An aspartate sits at the end of a short helix, just ahead of a strand rich in valine, isoleucine and leucine, in the target: a DUF732 domain-containing protein from Amycolatopsis. The binder is a nanobody. All structures and effects described here come from a prediction model, and real binding may differ.

Target sequence: MNRTIARATGAAVVLAGLMTLAPSVASAEETRAFLGTTVEKTSASAKRTALQQAYDHASAYGYTQDQCVIIHLYSVKISFVMYRGEAGIHCTK

Starting nanobody: DVQLQASGGGSVQAGGSLRLSCVASQNIFSSYEVGWYRQVPGSQRERVALIYKDDIFYAGSVEGRFTISRDNAKNSIYLQMNNLKPEDSAVYYCRAIVPGSYWGQGTQVTVSS

Co-folded model of the target and the binder:
Amino acid sequence: MNRTIARATGAAVVLAGLMTLAPSVASAEETRAFLGTTVEKTSASAKRTALQQAYDHASAYGYTQDQCVIIHLYSVKISFVMYRGEAGIHCTK
Amino acid sequence: DVQLQASGGGSVQAGGSLRLSCVASQNIFSSYEVGWYRQVPGSQRERVALIYKDDIFYAGSVEGRFTISRDNAKNSIYLQMNNLKPEDSAVYYCRAIVPGSYWGQGTQVTVSS
């Protein structure tokens, strides 16, 4: 075997062209999901802070609260005195 | 399509009160998510108050001063605004989430010192 046949690895370079599929880049609309998870002493506080955390995450990616809808929002008792809040939002710009 | 009409804005002195109303042309406020938003020129809309199912949420800057309510028989939501401050000056919008997302026309609130 010589170095010329070793150029067959050049076929791997050609495959880079097939990776021009950039679906999210071509979209005029971007929809993303954001999550919040917090632990608080009450169910109400756990839900409130989880939802705020989800909105804060969305804000870091350039979404505003008016672009978002709630997918889920609930709490789970995780100990005698603590609740975990869970929030999910979908945002579209 | 469904129309939302927000009203009740106006000018008041700091410490005053206003009550905003938002009425829908159809029964959409029985939905899971309804609320009030506000926008100052040059800024993005921010959530002021929200009803999600049985839960009510307020922005921290208005908690204790503002109260959201819903009257499904009248297809309406309300925002009672007490102890108004100049920083509450904005255009206020109502929103409802049913199949789709609906916005009311804005109503201007102006609070002077």

Residues are numbered sequentially along each chain, not by an antibody scheme. Each candidate is built on and compared with the template, the best design so far.

## Candidate 1: V98G

V98G removes a side chain from the binder's CDR3. The starting design has no reliable pose, so V98 has no known partner. The mutation is predicted to be deleterious. The pose stays uncertain, leaving no contacts to explain the loss, and V98 is kept.

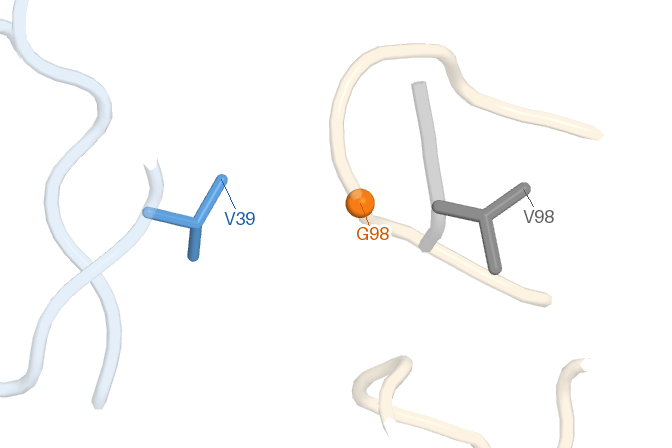
V98G with the old binder laid onto the new pose, showing the old side chain in gray, the new one in orange and target V39 in blue. Only one of the repeated predictions is pictured each time, with dashes for its possible hydrogen bonds; the discussion ignores those that don't recur across predictions.

## Candidate 2: G100N

G100N replaces a CDR3 glycine, again with no known partner. The result is a large predicted gain, and this candidate becomes the template. The binder now adopts a defined pose, although N100 makes no consistent contact with the target. The effect is probably indirect: asparagine is less flexible than glycine and may steady the loop.

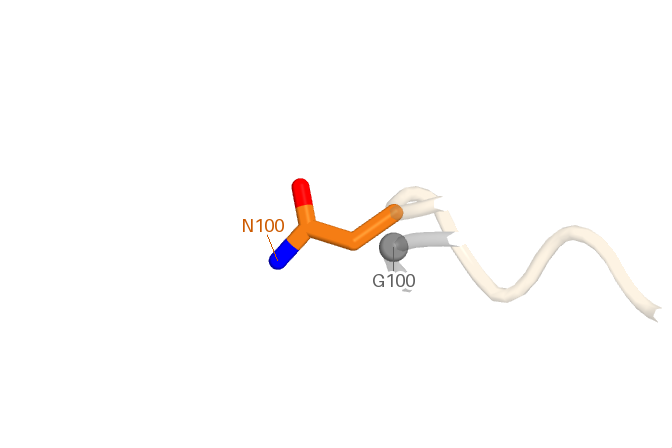
G100N, with no target residue near enough to draw.

## Candidate 3: Y52G and R95T

Y52G strips a CDR2 ring that rests on target I70 and L73. R95T replaces a CDR3 arginine that hydrogen bonds to the backbone of target D66 and C68. Computed binding goes down sharply. The model can no longer place the binder reliably, plausibly because a hydrophobic contact and a polar anchor disappear together.

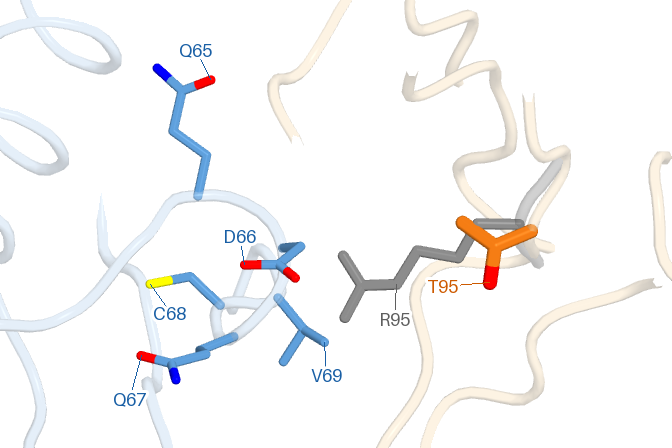
R95T laid onto the template's pose, beside target Q65, D66, Q67, C68 and V69.

## Candidate 4: D55N and R95P

D55N neutralizes a CDR2 aspartate that forms a salt bridge with target K47, while R95P removes the arginine bonded to the target backbone. The pair is predicted to be very damaging, and no dependable pose remains. Asparagine cannot supply the charge, and proline has no hydrogen bond donor and may distort the binder's strand. Either could be responsible.

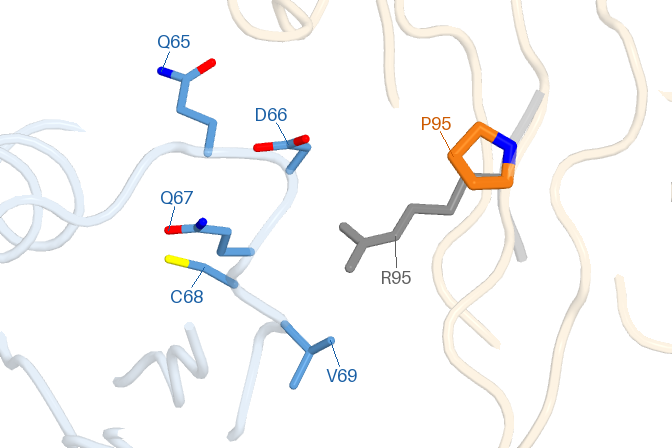
R95P laid onto the template's pose, with target residues Q65 through V69.

## Candidate 5: L50I and I97A

L50I alters a CDR2 residue that only grazes target L51, Y55 and I70. I97A shortens a CDR3 residue lying against target V69. This candidate is expected to be a stronger binder and becomes the template.

I50 keeps the same light contacts, and A97 still reaches V69. Binder R47, in the framework, trades its backbone hydrogen bond with target Q65 for a side-chain one. A smaller residue at 97 may let the loop settle more comfortably, but the two mutations are not separated.

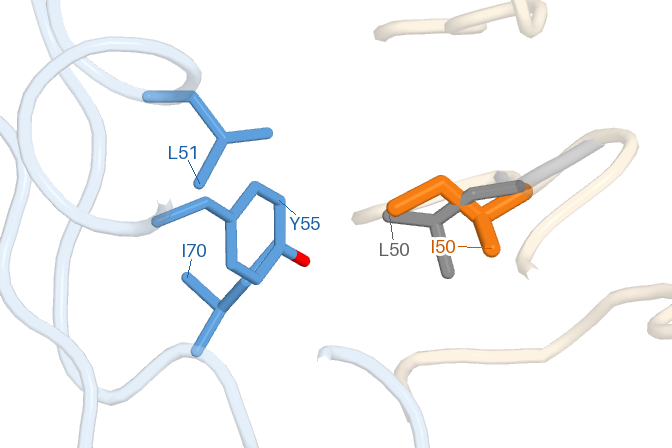
L50I beside target L51, Y55 and I70.

## Candidate 6: Y52Q and D55S

Y52Q replaces the binder's ring on target I70 and L73, and D55S removes the charge paired with target K47. The predicted loss is large, and the pose becomes unreliable. Neutral polar side chains probably substitute poorly for both the hydrophobic packing and the salt bridge.

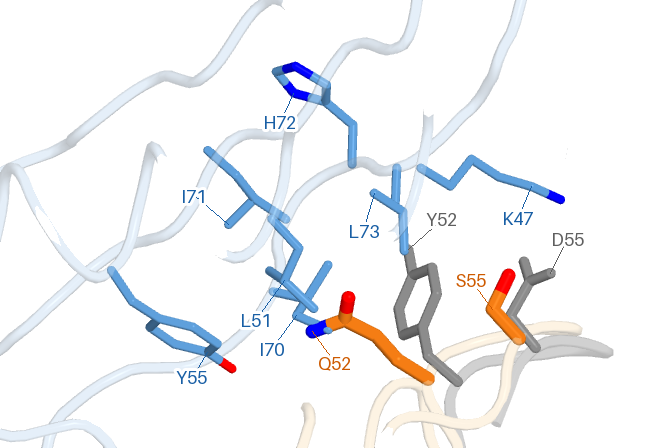
Y52Q and D55S laid onto the template's pose, near target K47, I70 and L73.

## Candidate 7: E33D and Y52N

E33D shortens a CDR1 glutamate that lies against target I70 and hydrogen bonds to its backbone. Y52N shrinks the residue spanning target I70 and L73. A much weaker binder is expected.

D33 preserves the glutamate's contacts, and binder R47 regains its backbone bond with target Q65. N52, however, reaches I70 but not L73. Reduced hydrophobic coverage is the likelier cause, though a cost from D33 cannot be excluded.

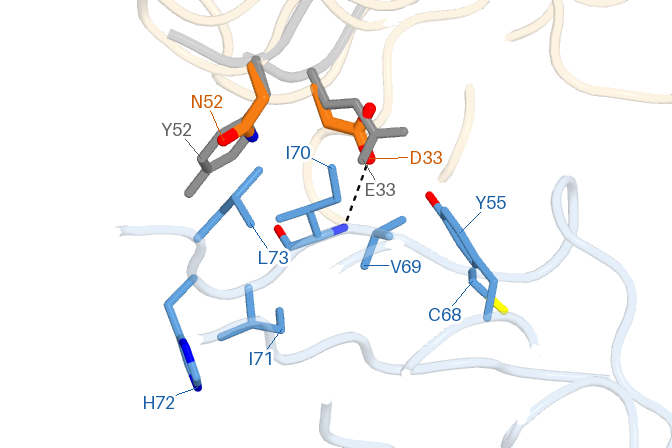
E33D and Y52N with target Y55 and the strand from C68 to L73.

## Candidate 8: E33Q and S101N

E33Q removes the charge from the binder residue bonded to the backbone of target I70. S101N changes a CDR3 serine that just brushes target V69. The combination is predicted to be beneficial and becomes the template.

Q33 keeps the hydrogen bond and packing, while N101 has no lasting target contact. Binder V98 takes over from A97 against V69, and binder R47 returns to a backbone bond with target Q65. A neutral amide may be cheaper than a carboxylate to bury beside I70, but the shift in CDR3 could also account for the gain.

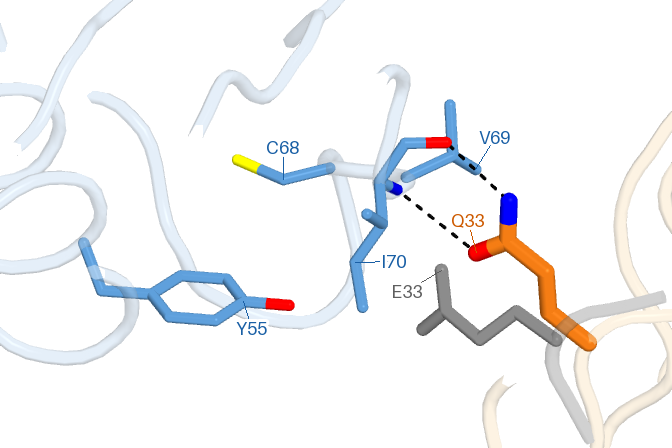
E33Q beside target Y55, C68, V69 and I70.

## Candidate 9: Q33F and D55W

Q33F replaces the amide bonded to the backbone of target I70, and D55W replaces the partner of target K47. Computed binding drops steeply, with no trustworthy pose. Phenylalanine cannot make the hydrogen bond, tryptophan cannot make the salt bridge, and either ring may crowd the interface.

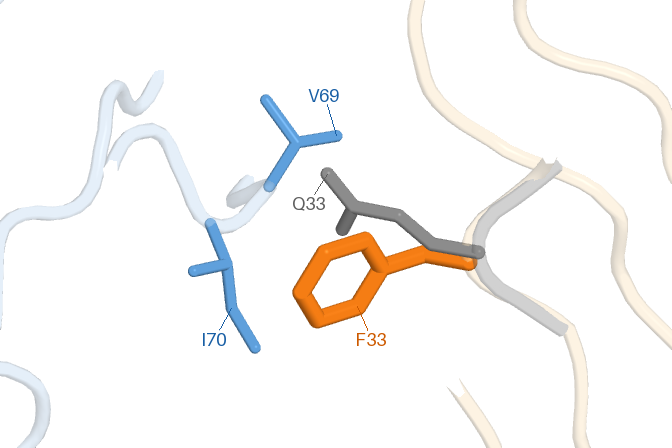
Q33F laid onto the template's pose, next to target V69 and I70.

## Candidate 10: Y52F and F57L

Y52F removes the hydroxyl from the ring on target I70 and L73. F57L shrinks a CDR2 residue that contacts target K47, R48, L51 and L73. Together they are predicted to be neutral, so the template stands.

F52 packs as the tyrosine does, and L57 keeps its neighbors except K47. Binder D55 picks up target L73, while the salt bridge from binder R45 to target D66 is lost. Both mutated positions remain hydrophobic, which probably explains the tolerance.

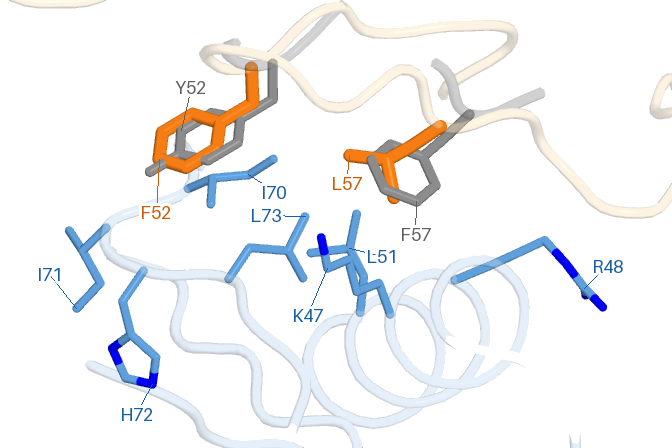
F57L and Y52F with target residues including K47, R48, L51, I70 and L73.

## Candidate 11: I50L and Y52F

I50L restores the original residue at a position in light contact with target L51 and I70. Y52F again alters the ring on I70 and L73. The mutations are predicted to be tolerated, with no clear gain, and are not carried forward.

L50 also grazes target Y55, F52 keeps its packing, and binder R47 moves a hydrogen bond from target Q52 to Q65. The hydroxyl at 52 appears dispensable, and leucine and isoleucine seem similarly suited to 50.

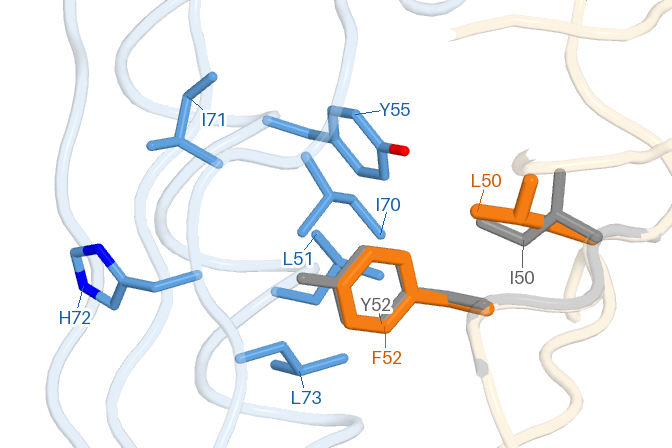
Y52F and I50L near target L51, Y55, I70 and L73.

## Candidate 12: R95K

R95K keeps the positive charge on the binder residue bonded to the backbone of target D66 and C68. The mutation is predicted to be strongly deleterious.

K95 still makes those bonds, but the framework contacts change. Binder R45 loses its salt bridge with target D66. Binder R47 loses its bond to target Q52 and swaps its backbone bond with Q65 for a side-chain one. Similar changes accompany the neutral candidates, so they explain the loss only partly. Arginine's longer reach and flat guanidinium group may set a geometry that lysine cannot.

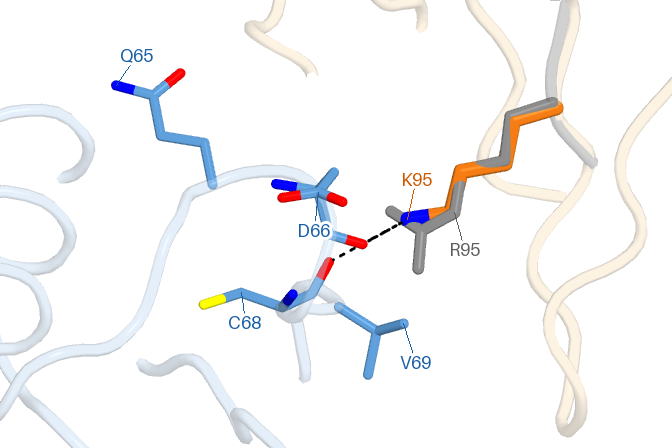
R95K beside target Q65, D66, C68 and V69.

## Candidate 13: I50Y and D55Y

I50Y enlarges the residue that skims target L51 and I70, and D55Y replaces the aspartate paired with target K47. The outcome is a large predicted loss.

Y50 packs against I70, and the binder's new Y55 touches and hydrogen bonds to K47, but the salt bridge is gone. Binder F57 loses K47, and binder R47 moves its bond from target Q52 to target Y55. The new contacts may not repay the missing charge pair, or the rings may push their neighbors aside.

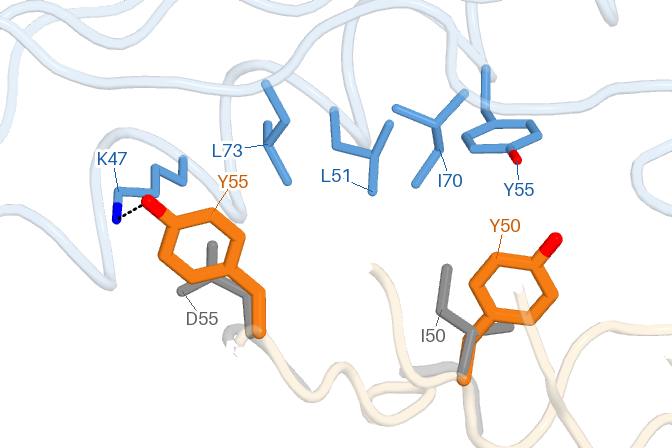
D55Y and I50Y with target K47, L51, Y55, I70 and L73.

## Candidate 14: R95A and A97S

R95A truncates the arginine bonded to target D66 and C68. A97S adds a hydroxyl to a residue at the edge of target V69. Computed binding goes far down.

A95 no longer holds any target contact. S97 packs on V69, while binder V98 loses that contact and binder F57 loses target K47. The missing arginine is the likely cause, given the predicted cost of R95K alone.

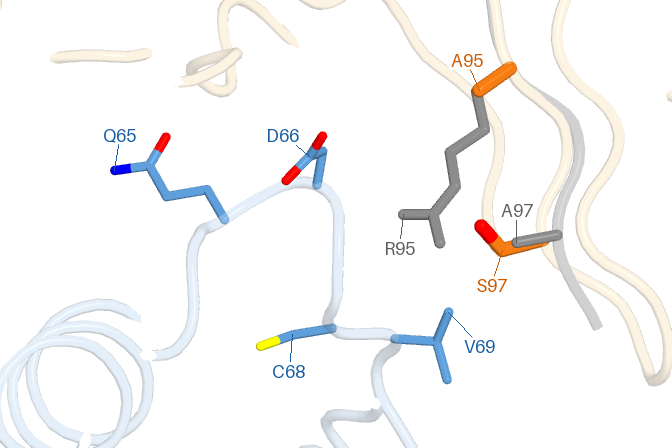
R95A and A97S near target Q65, D66, C68 and V69.

## Candidate 15: Y52K

Y52K puts a lysine in place of the binder's ring on target I70 and L73. The mutation is predicted to be highly damaging by itself, and the binder has no reliable pose. A flexible, charged side chain is probably a poor cover for this hydrophobic patch, consistent with phenylalanine being the only tolerated replacement tried.

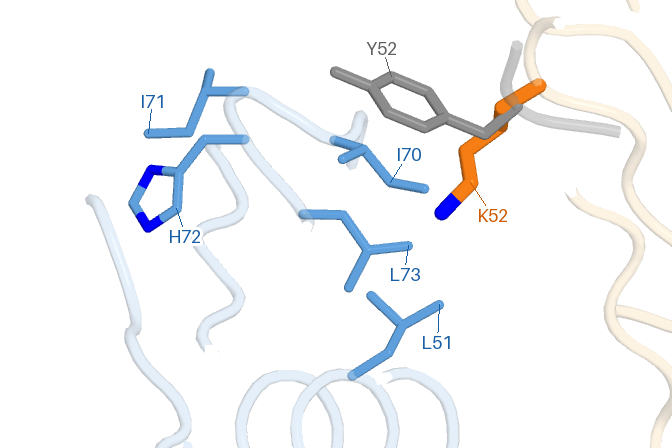
Y52K laid onto the template's pose, with target L51, I70, I71, H72 and L73.

## Candidate 16: Q33E and A97L

Q33E restores the charge on the residue bonded to target I70, and A97L enlarges the residue in marginal contact with target V69. This candidate is expected to be a far weaker binder, and its pose is uncertain. Earlier templates hold a pose with E33, so crowding by L97 is a reasonable suspect. Isoleucine also fits at 97 in an earlier template, however, so leucine's shape or the combination may matter more than size alone.

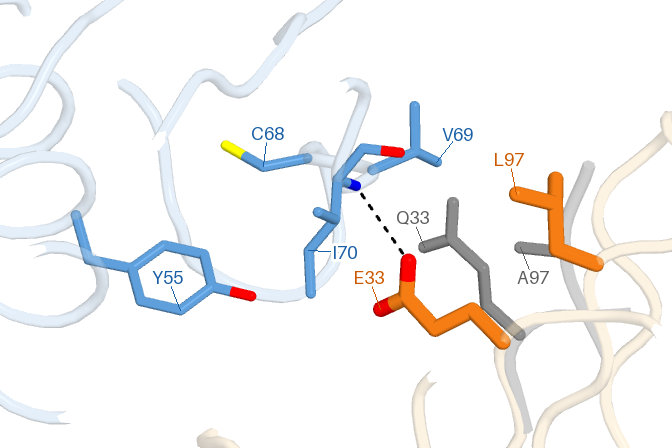
Q33E and A97L beside target Y55, C68, V69 and I70.

## What the target wants

The best design is candidate 8, carrying E33Q, L50I, I97A, G100N and S101N. Its predicted binding is far better than that of the start, and its interface is modelled with confidence.

Final nanobody: DVQLQASGGGSVQAGGSLRLSCVASQNIFSSYQVGWYRQVPGSQRERVAIIYKDDIFYAGSVEGRFTISRDNAKNSIYLQMNNLKPEDSAVYYCRAAVPNNYWGQGTQVTVSS

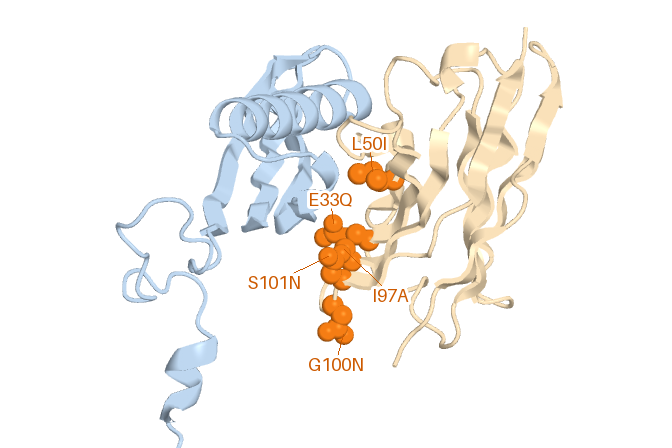
The final complex, with the target in pale blue, the binder in pale orange and the side chains that differ from the start as orange spheres.

The predictions favor a binder that hydrogen bonds to the target's backbone and covers the hydrophobic side chains nearby. The clearest preferences are arginine at binder 95, reaching the backbone of target D66 and C68, and tyrosine or phenylalanine at 52, lying across target I70 and L73. Binder 33 suits a polar residue that bonds to the I70 backbone, with glutamine in the best design. Aspartate at 55 pairs with target K47 and appears worth keeping, though it is never mutated alone.

Around these, the predictions favor a hydrophobic residue at binder 57, leucine or isoleucine at 50, and alanine at 97 with V98 against target V69. Asparagine is preferred over glycine at 100 despite making no steady contact. The framework completes the interface, although no mutation tests it: binder Y37, R45 and W103 surround target D66, binder Q44 meets target T64, and binder R47 engages target Q52, Y55 and Q65.

The changes to avoid are replacing R95, even with lysine, and putting a small, polar or charged residue at 52. Large rings at 33, 50 or 55 and leucine at 97 also look unfavorable, on the weaker evidence of paired mutations.